# Editing a minibinder against a Selenomonas Tat pathway signal sequence domain protein

The site posed a problem of mixed chemistry: hydrophobic side chains lay among charged ones, beside backbone groups available for hydrogen bonding. A binder had to cover the former without stranding the latter. The target was a Tat pathway signal sequence domain protein from Selenomonas, possibly a single domain of it, and the binder had 91 residues. All structures were modeled, and every binding effect is a prediction, not a measurement.

Target: MKKIMAMSMLMFALAFNIYHTAEAVDLSYRGPTISYDEHSLYVIDRDRLEFRVVQFTGSGADTAWYQWRGEYVNNQPFVRVGILSNGEYHWRKYPVWGEEAPYGVIFRNVWKRVYGYGFS

Starting binder: SFSKEELKEIAKKIKEYGEKLFREKFPNAEVEAGPQLNDPRDTSIKVLVMVDDKSVLMEVKDGRVKSLSTVPEELKPYVDELIEYILSLVQ

Predicted starting complex, target first:
């Protein structure tokens, strides 16, 4: 996994925790890292891409599901992200090209690894 | 049958042993390990080994270790030894 992706994952972890919970996040030098579960991949051409992301937060791990379903809002692509909290997934949509949170960056990196070329 | 506190202790041992093991050949290797925090019904420990631009994600559950990512050939002997250590903790 490239160091550029690892740096993006660290920013995602920081942004993710800020947006989704009030619980404290360990922002130490070794802060949380993120990877995806290759065995969770569900792929139908370019129309469907689903995968699980694992985020490490010092003493534990959190999971989130990413689901691409060809969804556009005002001609902008959106990815669905389900974040596990207390045994339930809480779903939200994020712009694939958005900069407010790193969900789009993570989605695009996994897309490139799965398809061999960047999302467009 | 492990409690969340026991899983955290096991994860700490996995991280410490794994970093020592991999750093024998890969000085900048890092290992993250931790139990699932946000699902009380999930008793797994997630383990991530990072060596340069490569990584291996693993899941420890029900006395077994499952690779969730492709294991690079040059890492396989070290991953196998880490798995053996993990199994000694959970079986």
């Amino acid at each position: 996994m490239k160091k550029i992706m690892a740096m993006s994952m660290l920013m995602f972890a920081l942004a993710f925790n800020i947006y989704h919970t009030a619980e404290a996040v360990d922002l130490s030098y070794r802060g949380p890292t993120i990877s995806y579960d290759e065995h969770s991949l569900y792929v139908i051409d370019r129309d469907r891409l689903e995968f699980r992301v694992v985020q490490f937060t010092g003493s534990g791990a959190d999971t989130a599901w990413y689901q691409w379903r060809g969804e556009y809002v005002n001609n902008q692509p959106f990815v669905r992200v389900g974040i596990l909290s207390n045994g339930e997934y809480h779903w939200r949509k994020y712009p694939v090209w958005g900069e407010e949170a790193p969900y789009g960056v993570i989605f695009r990196n996994v897309w490139k690894r799965v398809y061999g070329y960047g999302f467009s | 049958s492990f409690s969340k506190e026991e899983l955290k202790e096991i994860a700490k041992k996995i991280k410490e042993y794994g970093e020592k093991l991999f750093r024998e050949k890969f000085p900048n290797a890092e290992v993250e390990a931790g139990p699932q925090l946000n699902d009380p019904r999930d008793t797994s420990i997630k383990v991530l080994v990072m060596v340069d631009d490569k990584s291996v994600l693993m899941e420890v559950k029900d006395g077994r270790v499952k690779s969730l990512s492709t294991v690079p050939e040059e890492l396989k002997p070290y991953v196998d030894e880490l798995i053996e250590y993990i199994l000694s903790l959970v079986q």

Each trial edited the template, meaning the best binder so far. Residues not marked as the target's belong to the binder.

## 1. p.Gln36Tyr + p.Leu68Tyr

Loop residue Gln36 grazed target Ala61, Asp62, Thr63 and Leu84. Leu68 rested on target Asp37 and shared a backbone hydrogen bond with target Glu38. In a word, the prediction was worse, and by far. No reliable pose emerged; either ring may have crowded its loop.

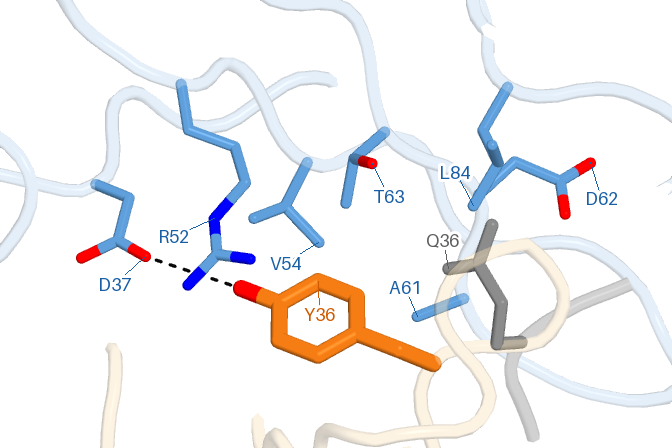
Position 36 with p.Gln36Tyr near target Ala61, Asp62, Thr63 and Leu84, with the old side chain gray, the new orange and target residues blue. Throughout, dashed lines are the polar contacts of just the one model drawn; the text follows the consensus of the predictions, so the two can differ.

## 2. p.Glu32Asn + p.Ser69Pro

Glu32, in strand 1, lay against target Phe56, and Ser69 against target Glu38. The variant was predicted to bind more loosely. Asn32 kept its contact, but Pro69 disengaged, and neighboring backbone bonds to target Glu38 and His39 vanished. Proline probably distorted this loop.

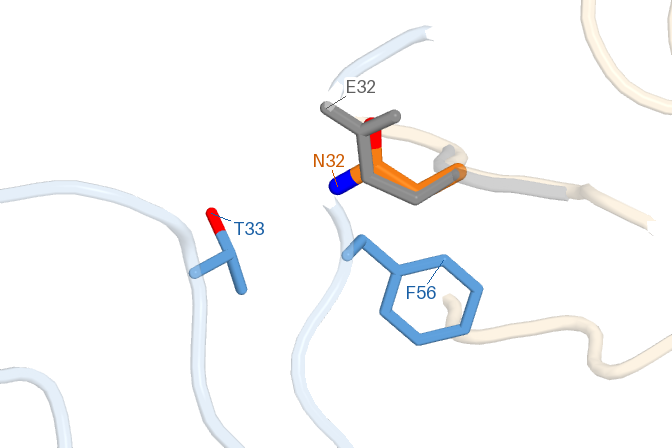
p.Glu32Asn near target Thr33 and Phe56, with the old binder overlaid on the new pose.

## 3. p.Leu57Tyr + p.Glu59Gln

In strand 3, Leu57 contacted target Ser35, Asp37 and Phe56, while Glu59 formed a salt bridge with target Arg52. Binding was expected to decrease. Both replacements merely brushed the target, and backbone bonds to its Glu38 and His39 disappeared. Poorer packing and the lost charge pair were both plausible causes.

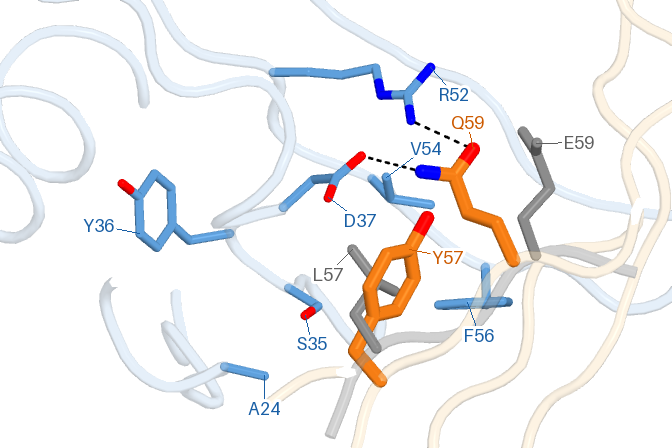
p.Leu57Tyr + p.Glu59Gln near target Ser35, Asp37, Arg52 and Phe56.

## 4. p.Lys15Arg + p.Leu48Tyr

Helical Lys15 had no lasting target contact; Leu48, in strand 2, met target Ser35 and Phe56. The variant underperformed the template badly in prediction. Its placement was uncertain, perhaps because tyrosine overfilled leucine's space.

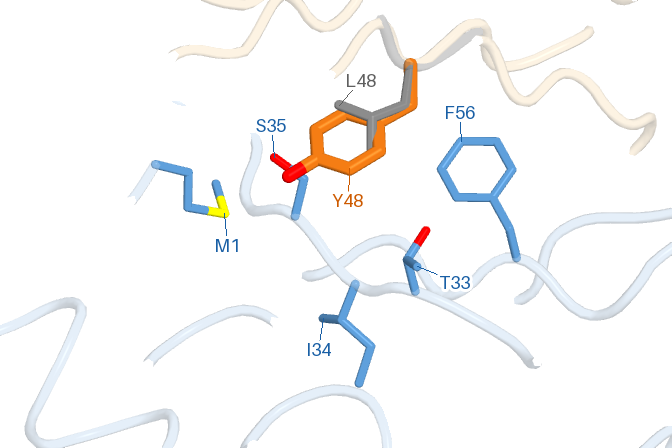
p.Leu48Tyr near target Ser35 and Phe56, overlaid on the template's pose.

## 5. p.Gln36Phe + p.Lys66Ser

Gln36 skimmed target Ala61 through Thr63 and Leu84, and Lys66 skimmed target His39. The change seemed to hurt predicted binding severely. No dependable pose formed, again with a ring at 36, suggesting limited room there.

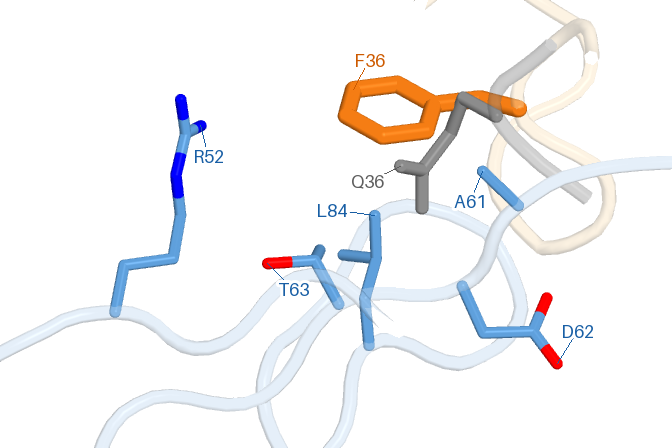
p.Gln36Phe near target Asp62, Thr63 and Leu84.

## 6. p.Lys8Leu + p.Glu32Phe

Helical Lys8 only just reached target Ser59, while Glu32 leaned on target Phe56. The model showed a large loss in affinity. The pose was unresolved; phenylalanine may have been too bulky, though the helix edit could also have mattered.

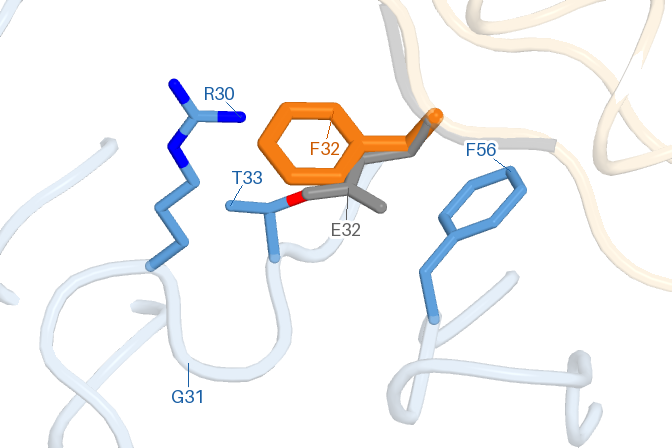
p.Glu32Phe near target Thr33 and Phe56, overlaid on the template's pose.

## 7. p.Glu32Leu + p.Leu37Met

Glu32 touched target Phe56. Loop residue Leu37 covered target Gly60 and bonded backbone to backbone with target Ala61. The prediction, in a word, was better, and both edits entered the template. Leu32 additionally reached target Thr33, Met37 preserved leucine's contacts, and Asn38 gained a backbone-mediated bond to target Asp62. Closer nonpolar packing may have helped.

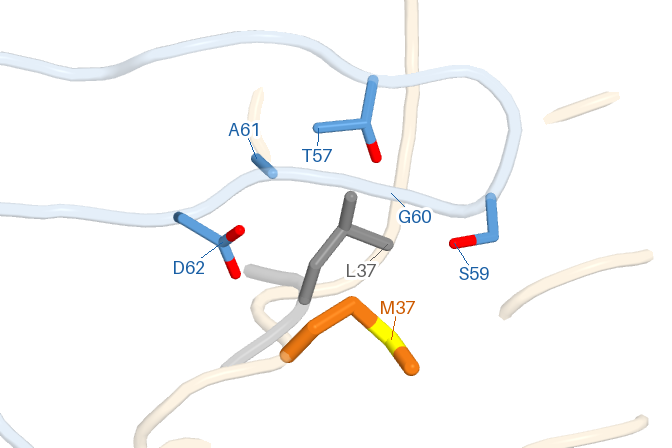
p.Leu37Met near target Gly60, Ala61 and Asp62.

## 8. p.Gly34Asp + p.Asn38His

Gly34 lay loosely beside target Gly60 and Ala61. Asn38 hydrogen-bonded with target Asp62 and the backbone of target Thr63 and Leu84. The variant was predicted to bind far more loosely. It found no convincing pose: aspartate may have crowded the strand, or histidine disrupted the amide's bonds.

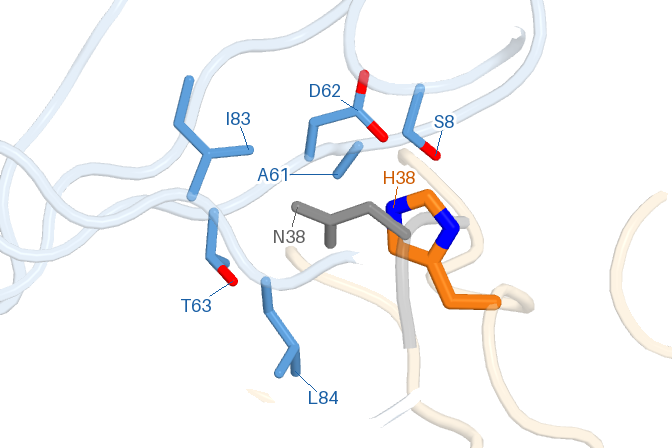
p.Asn38His near target Asp62, Thr63 and Leu84, overlaid on the template's pose.

## 9. p.Gln36Asn + p.Met37Val + p.Lys46Phe + p.Thr70Ser

Gln36 now hydrogen-bonded to target Thr63, Met37 covered target Gly60, and Thr70 bonded to target Glu38. Lys46, in strand 2, lay across target Val54, Phe56 and Ala61, near the like-charged target Arg52. Binding was expected to fall. Phe46 broadened its contacts and Val37 retained the backbone bond, but Asn36 and Ser70 lost side-chain hydrogen bonds, possibly outweighing any benefit.

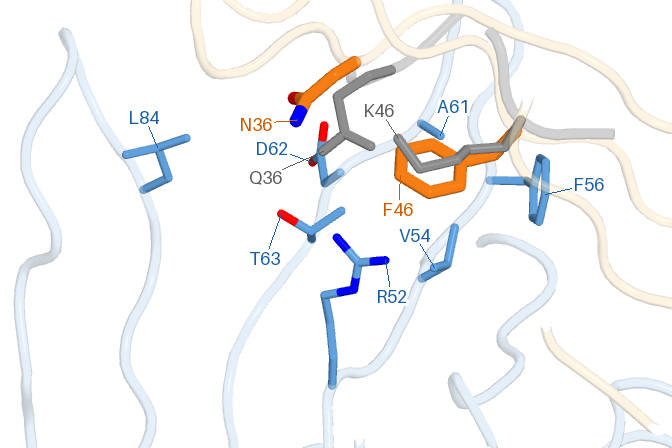
p.Lys46Phe + p.Gln36Asn near target Arg52, Val54, Phe56 and Thr63.

## 10. p.Asn38Thr + p.Leu48Phe

Asn38 bonded with target Asp62, Thr63 and Leu84; Leu48 sat against target Ser35 and Phe56. The modeled variant fell far short of the template. Phe48 added target Thr33, but the binder shifted, Thr38 let go of target Asp62, and Glu59's salt bridge broke. The ring or the altered loop bonds could have displaced it.

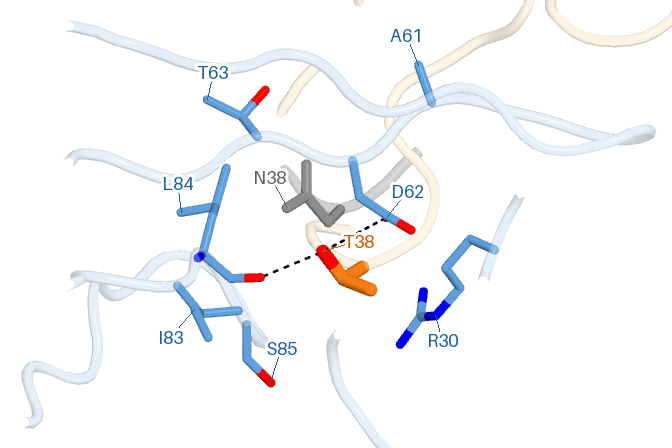
p.Asn38Thr near target Asp62, Thr63 and Leu84.

## 11. p.Met50Ile + p.Ser67Tyr

Met50 grazed target Thr33, and Ser67, in strand 4, made a backbone hydrogen bond to target His39. The change seemed to do little to predicted binding and was not kept. Both contacts survived, the second presumably because it needed no particular side chain.

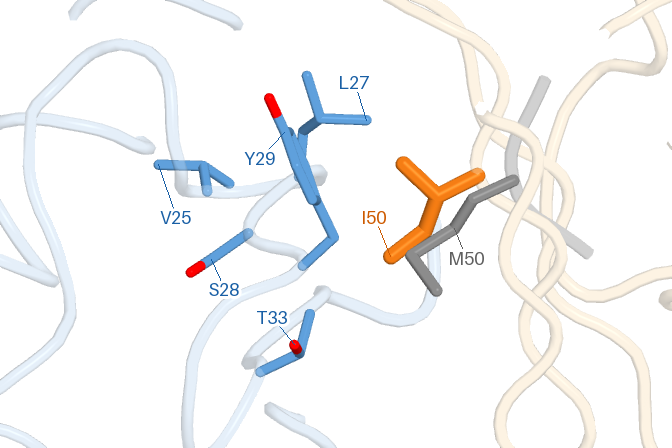
p.Met50Ile near target Val25 and Thr33.

## 12. p.Arg41Asn + p.Lys46Phe + p.Ser67Leu + p.Glu84Lys

Arg41 brushed target Gly87, Lys46 sat near target Arg52, Ser67 bonded to target His39, and helical Glu84 had no stable target contact. The model showed a gain in affinity, and all four edits joined the template. Phe46 spanned target Arg52, Val54, Phe56, Ala61 and Thr63; Leu67 kept the backbone bond, while Asn41 and Lys84 stayed clear. Replacing charge repulsion with aromatic packing was a likely contributor, though not isolated.

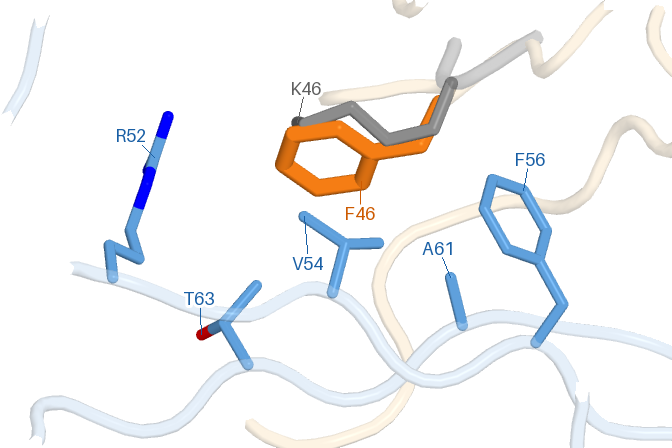
p.Lys46Phe near target Arg52, Val54, Phe56, Ala61 and Thr63.

## 13. p.Leu32Glu + p.Asn41Arg + p.Phe46Lys + p.Leu67Ser

Leu32 contacted target Thr33 and Phe56, Asn41 was free, Phe46 spanned the patch around target Val54, and Leu67 bonded to target His39. In a word, these reversions were predicted to be worse. Glu32 lost target Thr33, Lys46 lost target Arg52 and Thr63, and Ser67 lost its bond. Reduced coverage probably contributed.

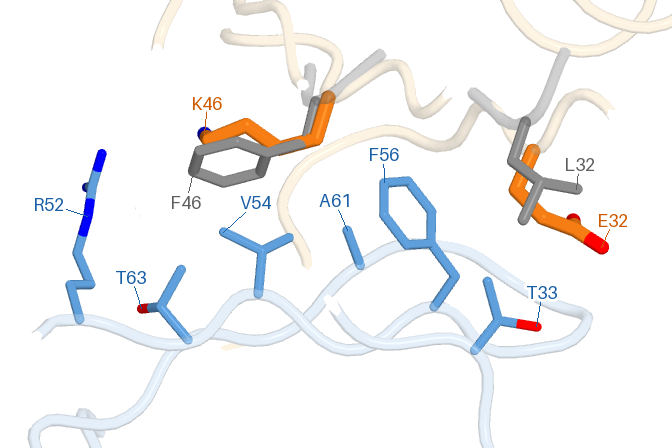
p.Phe46Lys + p.Leu32Glu near target Thr33, Arg52, Val54 and Phe56.

## 14. p.Pro35Gly + p.Val49Ile + p.Met50Phe + p.Leu68Lys

Pro35 and Leu68 made backbone bonds to target Ala61 and Glu38, respectively. Met50 touched target Thr33, and Val49 had no persistent partner. Predicted binding became far looser. No trustworthy pose remained to explain why, although glycine may have slackened strand 1.

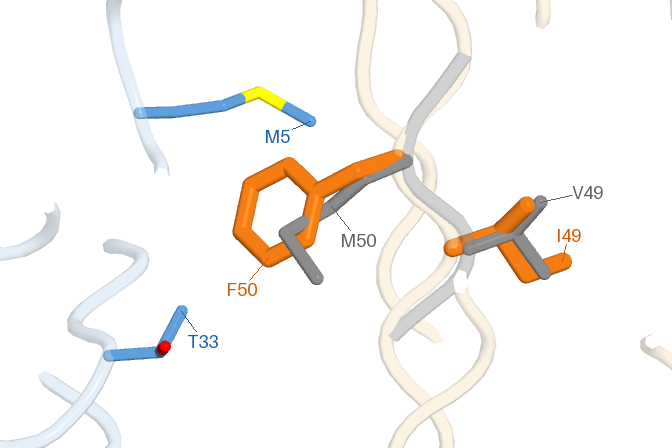
p.Met50Phe + p.Val49Ile with target Met5 and Thr33, overlaid on the template's pose.

## 15. p.Leu32Glu + p.Met37Leu

Leu32 rested on target Thr33 and Phe56, and Met37 on target Gly60. Binding was expected to stay about level, and the template stood. The pose shifted, yet both replacements kept those contacts. Trial 7's edits thus appeared dispensable in this background.

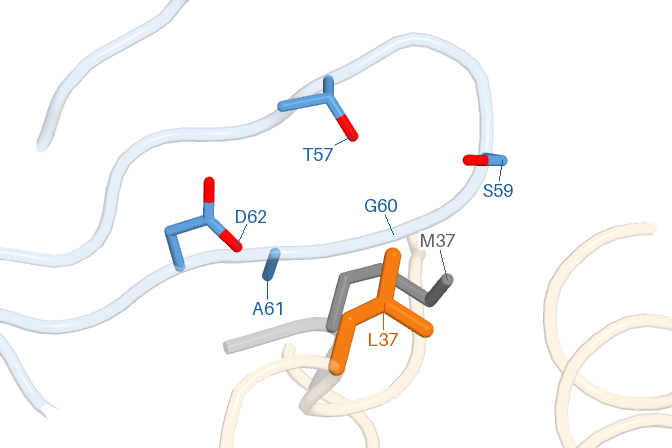
p.Met37Leu near target Gly60, Ala61 and Asp62.

## 16. p.Glu30Gln + p.Gln36Phe + p.Leu67Met + p.Leu68Lys

Glu30 had no regular target contact. Gln36, Leu67 and Leu68 hydrogen-bonded to target Thr63, His39 and Glu38, respectively. The variant greatly underperformed the template in prediction. Its pose was undetermined; Phe36 and Lys68 had each accompanied such a result before, so either was suspect.

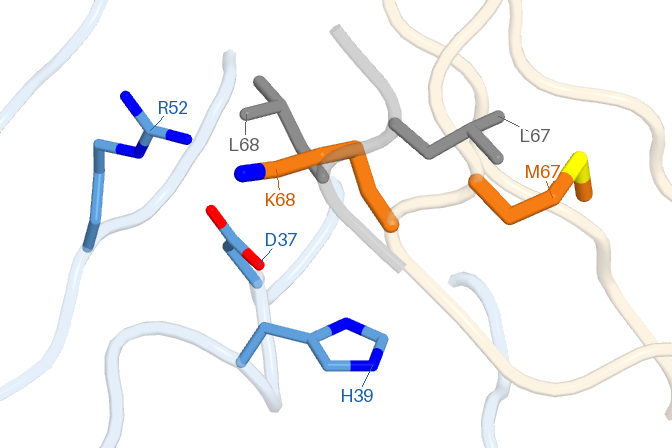
p.Leu68Lys + p.Leu67Met near target Asp37, His39 and Arg52.

## 17. p.Glu16Ser + p.Gln36Leu

Helical Glu16 did not engage the target, while Gln36 bonded to target Thr63. The change seemed to help predicted binding, and the template took both edits. Ser16 remained uninvolved. Leu36 traded the bond for packing against target Asp62 and Leu84, and Asn38 gained a backbone bond to target Gly87. Leucine probably supplied nonpolar contact without a ring's bulk.

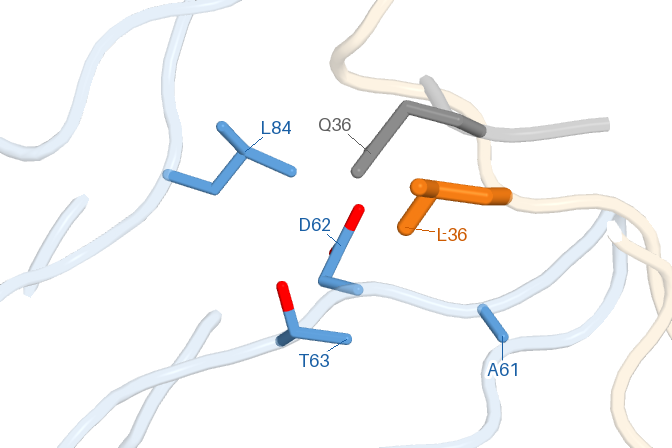
p.Gln36Leu near target Asp62, Thr63 and Leu84.

## 18. p.Pro35Ala + p.Glu59Gln

Pro35 shared a backbone bond with target Ala61, and Glu59 paired with target Arg52. The model showed a large loss in affinity. No credible pose resulted, perhaps because proline's rigidity, the salt bridge or both were needed.

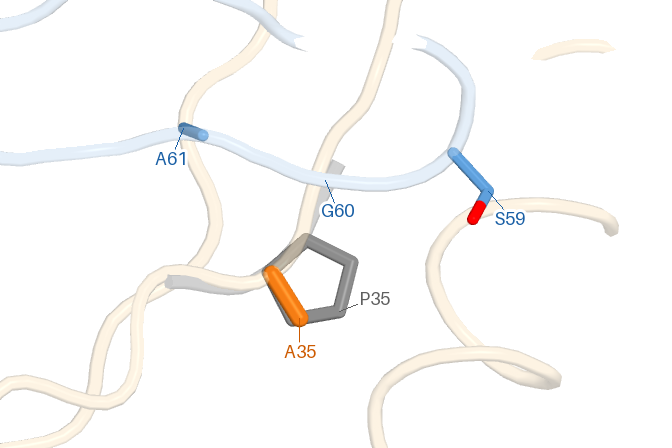
p.Pro35Ala near target Ser59, Gly60 and Ala61.

## What the predictions favored

The best design came from trial 17 and combined the edits of trials 7, 12 and 17. It was predicted to bind far better than the start, with a confidently modeled interface.

Final binder: SFSKEELKEIAKKIKSYGEKLFREKFPNAEVLAGPLMNDPNDTSIFVLVMVDDKSVLMEVKDGRVKLLSTVPEELKPYVDELIKYILSLVQ

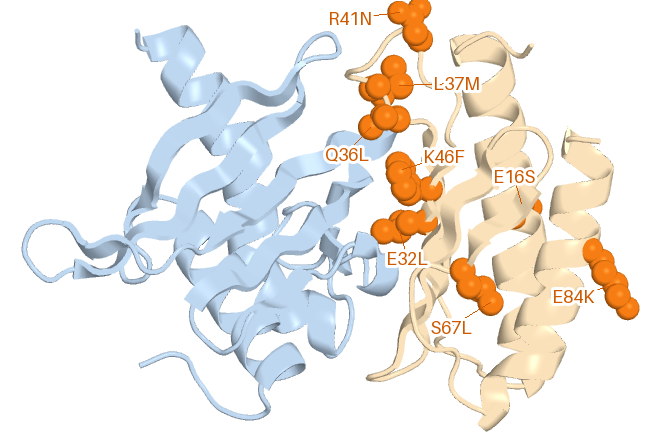
The final complex, with the target pale blue, the binder pale orange and side chains differing from the start as orange spheres.

Because edits came in groups, individual preferences remained inferences. The predictions favored a hydrophobic face around target Phe56: an aromatic at 46 and leucines at 48 and 57. Leucine at 36 suited target Leu84. Positions 32 and 37 accepted either Leu and Met or Glu and Leu.

They also favored keeping the polar anchors: Pro35 and residue 37 bonding to target Ala61, Asn38 to target Asp62, Asn86 and Gly87, and Glu59 pairing with target Arg52. Residues 67 to 70 held target Glu38 and His39 largely through backbone bonds, with varied side chains tolerated at 67.

The changes to avoid, by these predictions, were rings at 32, 36, 48, 57 or 68, lysine at 68, proline at 69, and any tested replacement of Pro35, Asn38 or Glu59.